# Designing a helical minibinder against ubiquitin-conjugating enzyme E2 S

Target, the UBC core domain of human ubiquitin-conjugating enzyme E2 S: HIIRLVYKEVTTLTADPPDGIKVFPNEEDLTDLQVTIEGPEGTPYAGGLFRMKLLLGKDFPASPPKGYFLTKIFHPNVGANGEICVNVLKRDWTAELGIRHVLLTIKCLLIHPNPESALNEEAGRLLLENYEEYAARARLLTEIHGG

Starting design, a 93-residue minibinder: RRRAERLLARAKRRFDRLDEEELRIFADMFEDWLDGGDSPEEIARRFSSSRRGRRAAEAFLRAVEAVASERLLLRFAARLIRRVAEADERRRR

Structure prediction before any mutation:
Amino acid sequence: HIIRLVYKEVTTLTADPPDGIKVFPNEEDLTDLQVTIEGPEGTPYAGGLFRMKLLLGKDFPASPPKGYFLTKIFHPNVGANGEICVNVLKRDWTAELGIRHVLLTIKCLLIHPNPESALNEEAGRLLLENYEEYAARARLLTEIHGG
Amino acid sequence: RRRAERLLARAKRRFDRLDEEELRIFADMFEDWLDGGDSPEEIARRFSSSRRGRRAAEAFLRAVEAVASERLLLRFAARLIRRVAEADERRRR
Repeated sequence: HIIRLVYKEVTTLTADPPDGIKVFPNEEDLTDLQVTIEGPEGTPYAGGLFRMKLLLGKDFPASPPKGYFLTKIFHPNVGANGEICVNVLKRDWTAELGIRHVLLTIKCLLIHPNPESALNEEAGRLLLENYEEYAARARLLTEIHGG
Repeated sequence: RRRAERLLARAKRRFDRLDEEELRIFADMFEDWLDGGDSPEEIARRFSSSRRGRRAAEAFLRAVEAVASERLLLRFAARLIRRVAEADERRRR
């Protein structure tokens, strides 16, 4: 059952989260997870605190969760509505991966953005062609919204 | 329904009064119940020998009575996880 699996994994994540990540169970629905991710050091996101949601859905873990940044962020793999695009949430999803792996993958995406198949085409283009401008834009949004 | 809301309010009041040790006992019973196999009454009876166990068991039985739907179960589970995590942080030293 989804409730048994989610309860056990979320309990562990709340008590012993990955570094730089905190998980906040939503008091209205345990399948709607609120998460904060600290901007990793050495990235334009450093110093920011990014709020996001991870929506497990009715078919979890058969279907992947959906992830959304609630804090505005300039990042190739994050769309205008905050949707996070990464292969572990679609073609590479397997039921055995778990919520912890998803969160770690999203953190790694902040460190190593993927300009291929970018949801934010401008961010993807700048990442490849003018890193300094990409980083300046990402840092600016981090300073404005990441607190 | 209004009856379901009254049952949930009662369950919350008993749950909210649990101290940290009673809360952990409650969490153990809740996990056993989610795993299946035993009735709520059988689970509660296993903690009948101590006063803290009996207080936790009463709160647990009220919670089981109140959570009539998967949605209510998920809400109550989320609240339990947060309370236990907060208690663990206070004990950490």

The site spans the target's N-terminal helix, including Ile3, Arg4, Tyr7, Lys8, Val10 and Thr14, and a strand and acidic loop from Phe24 to Leu30. The binder meets it with helices 2 and 5. All structures and changes in binding here are computed, not measured. Each trial mutates the working design, meaning the best binder so far.

## Trial 1: Ala9Arg, Lys12Leu, Ser48Gly

Binder Ala9 and Lys12 in helix 1, and Ser48 in a loop, have no lasting target contact. Introduced into the working design, the mutations produce no net change in predicted binding and are dropped. The new residues also stay off the target, which probably explains the tie.

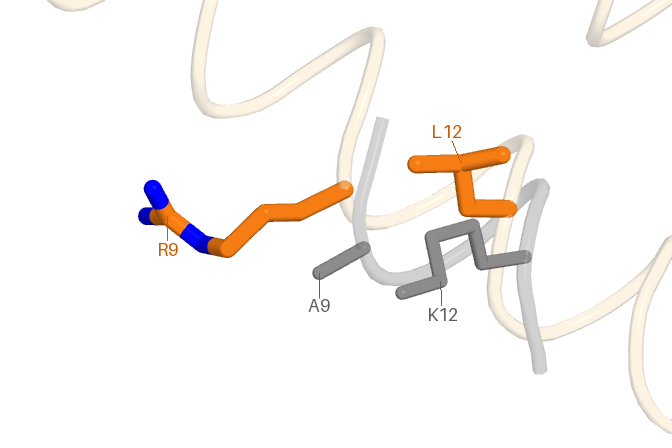
Ala9Arg and Lys12Leu, with old side chains gray and new ones orange; target residues, blue in close-ups, are too distant to appear. The close-ups each come from a single predicted structure, whose polar contacts are dashed; only those that persist from model to model count as bonds in the text.

## Trial 2: Ala27Leu

Binder Ala27, in helix 2, grazes target Tyr7. If Ala27Leu is tested, it should come out behind the working design, so alanine stays. The mutant cannot be placed reliably on the target; leucine may crowd the tyrosine ring.

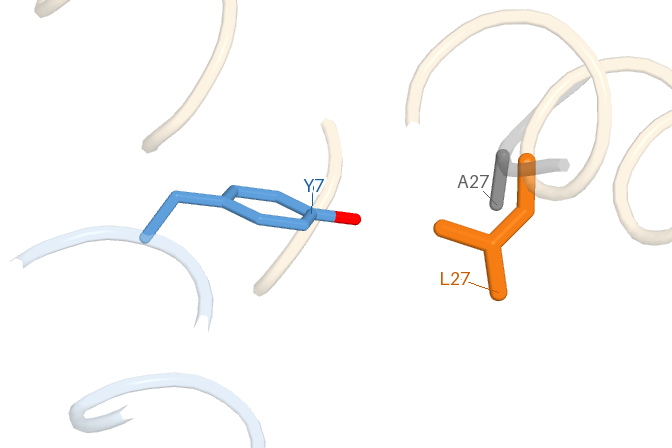
Ala27Leu with target Tyr7.

## Trial 3: Ala78Val

Binder Ala78, in helix 5, rests against target Glu27 and Leu30. The computed read on Ala78Val is a probable loss in affinity, and it is set aside. Its binding geometry is uncertain. Valine branches close to the backbone, which may suit this helical position poorly.

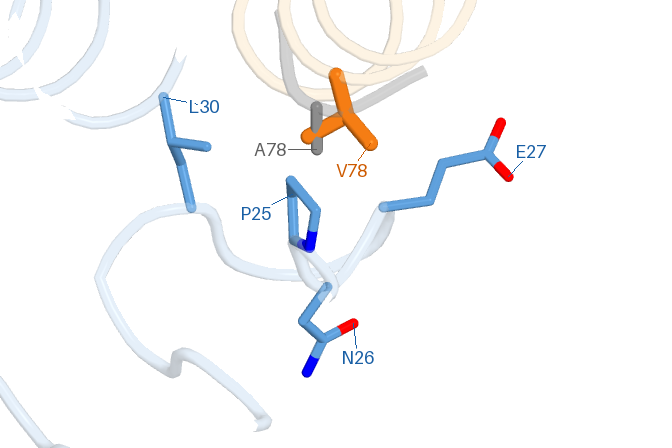
Ala78Val with target Pro25, Asn26, Glu27 and Leu30.

## Trial 4: Ala27Glu, Leu74Gln, Ile81Trp

Binder Ala27 brushes target Tyr7. In helix 5, Leu74 contacts target Ile3, Leu30 and Thr31, while Ile81 nestles among target Tyr7, Val10, Thr14, Pro25 and Leu30. Together the mutations produce a loss in predicted binding and are discarded. No dependable complex emerges. Tryptophan may overfill the isoleucine's space, but its effect is not isolated.

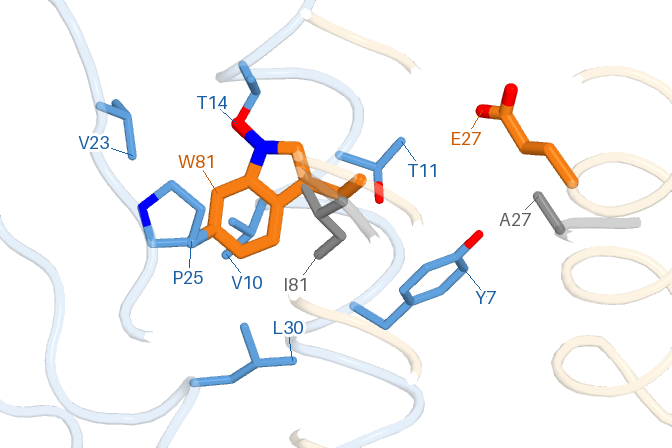
Ile81Trp and Ala27Glu with target residues including Tyr7, Val10, Thr14 and Pro25.

## Trial 5: Ala78Phe

Phenylalanine replaces the binder alanine lying against target Glu27 and Leu30. This variant should come out level with the working design, which is retained. The ring keeps those contacts and reaches target Val6, Val10 and Pro25, but binder Glu31 and Asp35 lose their salt bridges to target Lys8, possibly offsetting the gain. Since a ring fits, size alone is unlikely to explain valine's result.

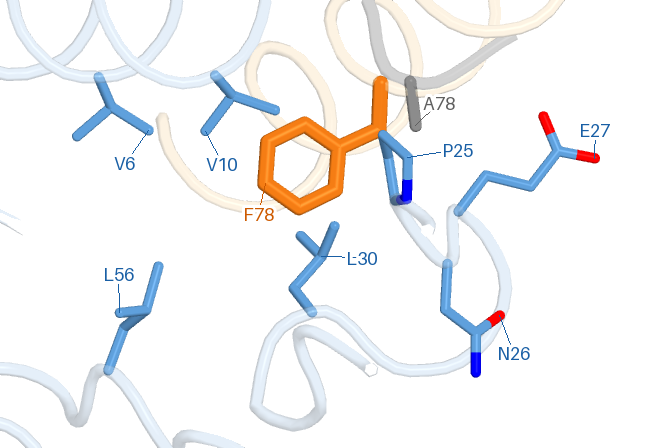
Ala78Phe with target residues including Val6, Val10, Pro25, Glu27 and Leu30.

## Trial 6: Leu74Gly

This mutation removes the binder side chain covering target Ile3, Leu30 and Thr31. The prediction is a probable slight gain in affinity, and Leu74Gly joins the working design.

Glycine only skims target Ile3 and Leu30. However, binder Glu70 now meets target Ile3, and binder Arg75 and Arg79 reach target Glu27, the latter through a salt bridge. Binder Ala78 and Ile81 leave target Leu30, and binder Glu31 loses its bridge to target Lys8. Removing bulk may let helix 5 settle differently against the acidic loop.

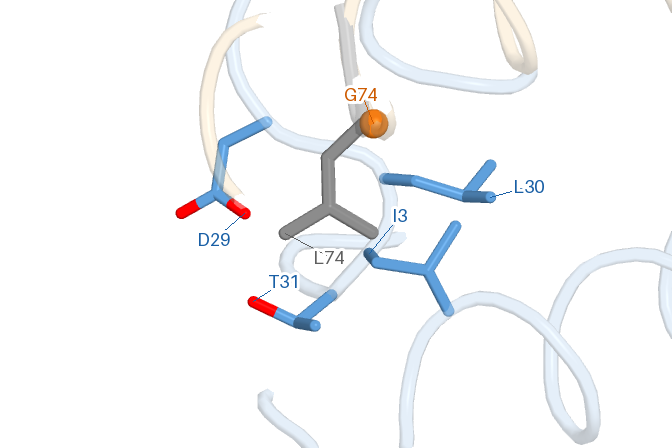
Leu74Gly with target Ile3, Asp29, Leu30 and Thr31.

## Trial 7: Arg75His, Ala78Glu, Ala85Leu

In helix 5, binder Arg75 forms a salt bridge with target Glu28, Ala78 touches target Glu27, and Ala85 just reaches target Thr14. Introduced together, the mutations produce a large loss in predicted binding and are dropped. The binder's placement becomes unreliable. Removing a positive charge and adding a negative one beside the acidic loop is a plausible cause.

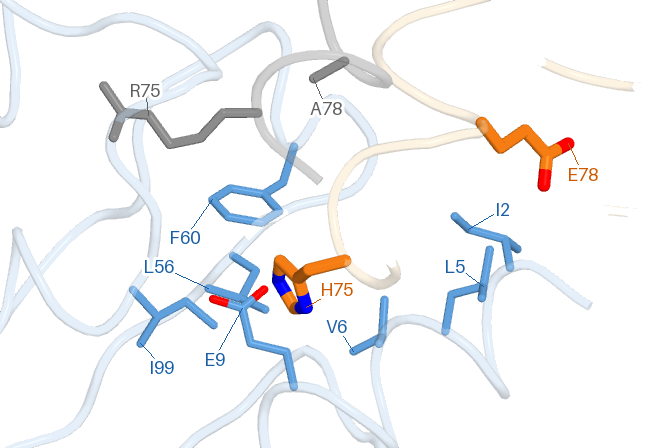
Arg75His and Ala78Glu, with the old binder overlaid on the new pose, near target residues including Ile2, Leu5, Val6 and Glu9.

## Trial 8: Ala77Leu, Leu80Ile, Asp88Gly

Binder Ala77 and Leu80 both lean on target Tyr7; Asp88, further along helix 5, has no stable target contact. If tested, this combination should fall behind the working design, so it is left out. Its contacts cannot be assigned with confidence. Crowding around the tyrosine or a helix weakened by glycine could contribute.

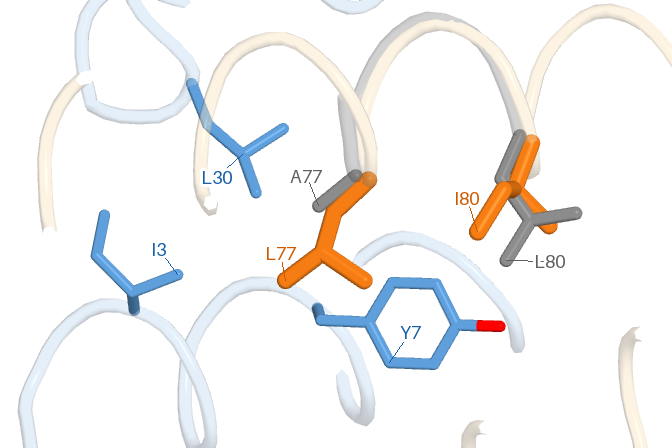
Ala77Leu and Leu80Ile with target Ile3, Tyr7 and Leu30.

## Trial 9: Arg75Tyr

Binder Arg75 lies along target Glu27 and pairs with target Glu28. The modelled read on Arg75Tyr is probably no real difference, and arginine stays. Tyrosine keeps the Glu27 contact but gives up the salt bridge, suggesting that this charge pair is dispensable by itself.

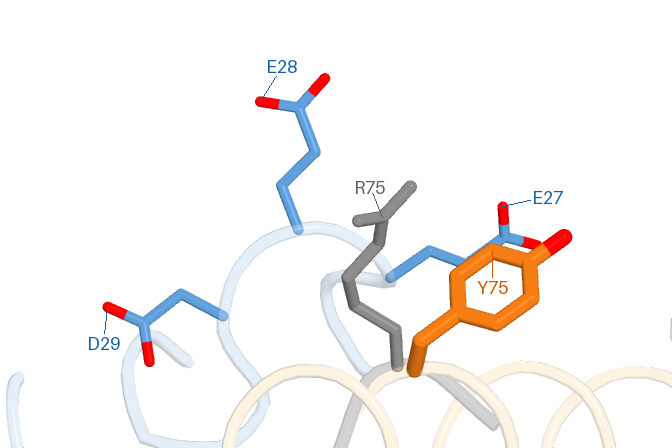
Arg75Tyr with target Glu27, Glu28 and Asp29.

## Trial 10: Ile81Gln

Binder Ile81 sits among target Tyr7, Val10, Thr14 and Pro25. Placed in the working design, Ile81Gln produces a large loss in computed binding and is rejected. No trustworthy arrangement remains. A polar amide is probably costly to bury in this mostly nonpolar patch.

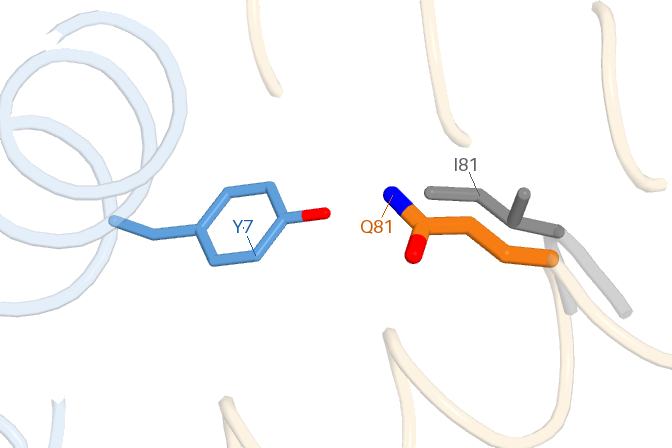
Ile81Gln with target Tyr7, the old binder overlaid on the new pose.

## Trial 11: Asp35Trp

Binder Asp35, in helix 2, makes a salt bridge to target Lys8. Asp35Trp is expected to come out far behind the working design and is not kept. The docking is poorly defined. Tryptophan removes a charge that complements the target's basic residues and adds bulk, either of which could be responsible.

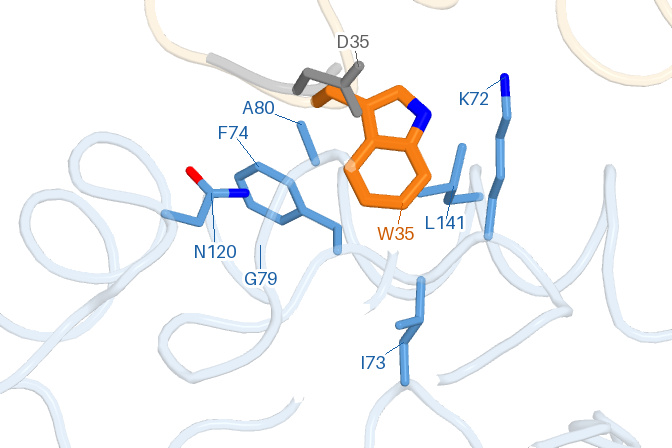
Asp35Trp, with the old binder overlaid on the new pose, near target residues including Lys72, Ile73 and Phe74.

## Trial 12: Ser50Thr

Binder Ser50 occupies a loop without persistent target contact. The prediction for Ser50Thr is probably no real change in affinity, so serine remains. Threonine likewise stays clear of the target, and the contact shifts elsewhere appear to matter little.

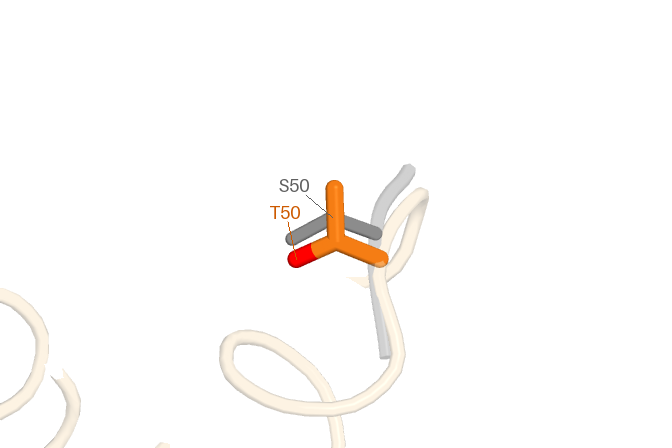
Ser50Thr, with no target residue near enough to draw.

## Trial 13: Arg82Met

Binder Arg82, in helix 5, hydrogen-bonds to the backbone of target Pro25 and forms a salt bridge with target Glu27. Arg82Met produces no net change in predicted binding and is not adopted. Methionine touches both residues without either polar bond. Packing may suffice here, or new contacts elsewhere, such as binder Trp33 against target Arg4, may compensate.

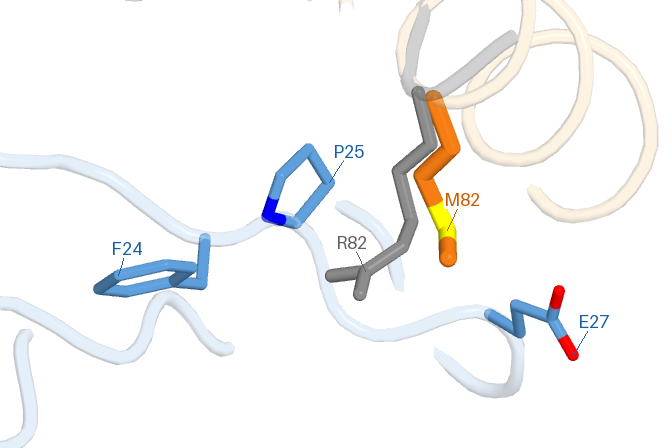
Arg82Met with target Phe24, Pro25 and Glu27.

## Trial 14: Glu70Val, Ala78Asp, Arg79His

In helix 5, binder Glu70 contacts target Ile3, while Ala78 touches target Glu27 and Arg79 pairs with its charge. If tested, the variant should trail the working design by a wide margin, and it is discarded. No clear binding mode emerges. As in trial 7, the acidic loop may repel an acid at position 78, though neither trial isolates this.

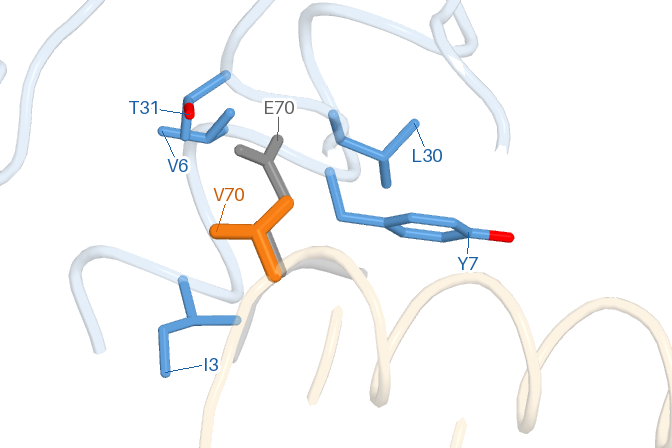
Glu70Val, with the old binder overlaid on the new pose, near target residues including Ile3, Tyr7 and Leu30.

## Trial 15: Lys12Arg

Binder Lys12, in helix 1, has no regular partner on the target. The computed read on Lys12Arg is probably no real difference, and lysine stays. Arginine preserves the charge and also finds no partner, consistent with a neutral swap.

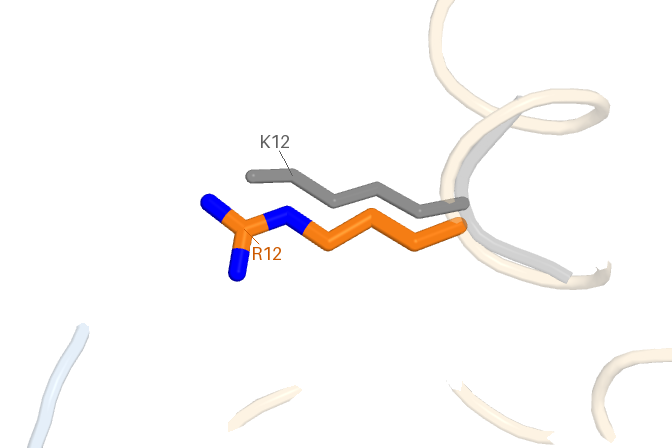
Lys12Arg, with the target too distant to show.

## Trial 16: Glu31Tyr, Leu34Asp, Ile81Gln

In helix 2, binder Glu31 grazes target Lys8, and Leu34 lies against target Arg4 and Tyr7, with a backbone hydrogen bond to the arginine. Binder Ile81 fills the patch around target Val10. The mutations produce a large loss in predicted binding and are dropped. The complex is too uncertain to interpret. Ile81Gln alone suffices for such a loss, so the other mutations cannot be judged.

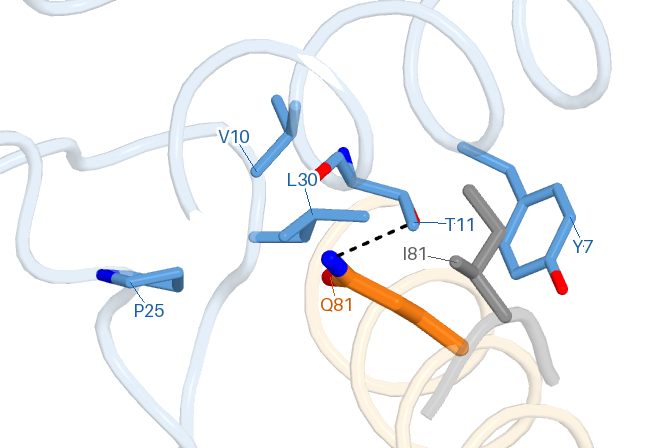
Ile81Gln, with the old binder overlaid on the new pose, near target residues including Tyr7, Val10 and Pro25.

## Trial 17: Phe15Leu

Binder Phe15, in helix 1, makes no sustained target contact. Phe15Leu should come out ahead of the working design, and it is carried forward. Leucine also stays off the target, while packing against target Glu27 passes from binder Arg75 to Arg79. These contacts do not explain the gain.

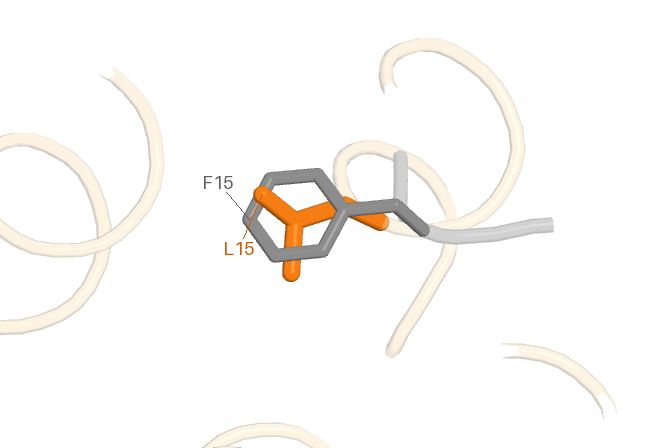
Phe15Leu, with no target residue in drawing range.

## Trial 18: Leu7Ala, Ile25Arg, Ala85Tyr

Binder Leu7 in helix 1 and Ile25 in helix 2 lack stable target contacts, and Ala85 brushes target Thr14. The prediction is a probable gain in affinity, and all three mutations are kept.

Only Tyr85 engages the target, resting against its Phe24. Elsewhere, binder Ala27 gains a backbone hydrogen bond to target Tyr7, binder Glu31 settles against target Tyr7 and Lys8, and binder Leu73 leaves target Ile3. The aromatic pairing plausibly helps by extending the interface, but no single mutation can take the credit.

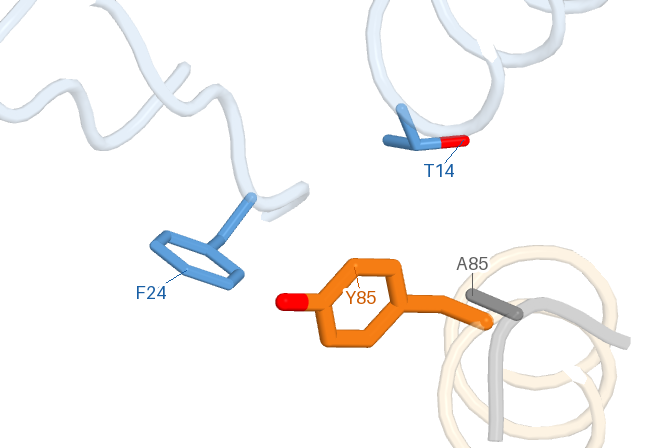
Ala85Tyr with target Thr14 and Phe24.

## The final design

The best design carries Leu7Ala, Phe15Leu, Ile25Arg, Leu74Gly and Ala85Tyr. It is predicted to bind far better than the start, with moderate confidence in its interface.

Final sequence: RRRAERALARAKRRLDRLDEEELRRFADMFEDWLDGGDSPEEIARRFSSSRRGRRAAEAFLRAVEAVASERLLGRFAARLIRRVYEADERRRR

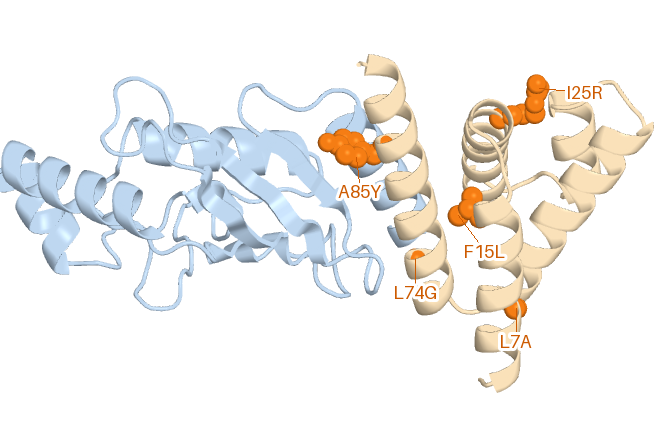
The final complex, target pale blue and binder pale orange, with side chains that differ from the start as orange spheres.

## What this target wants

The predictions favor a nonpolar center around target Tyr7, supplied by binder Phe30, Leu34, Leu80 and especially Ile81. Complementary charges flank it: binder Asp35 faces target Arg4 and Lys8, while binder Arg75, Arg79 and Arg82 face target Glu27 and Glu28. Tyrosine at 75 or methionine at 82 is tolerated individually.

On the binder, they also favor alanine over leucine at 27, glycine slightly over leucine at 74, and possibly an aromatic ring at 85. Away from the interface, leucine is preferred to phenylalanine at 15. Position 78 accepts alanine or phenylalanine. The mutations to avoid are glutamine at 81, tryptophan at 35, valine at 78 and, on evidence from combined mutations only, acids at 78 beside the target's acidic loop.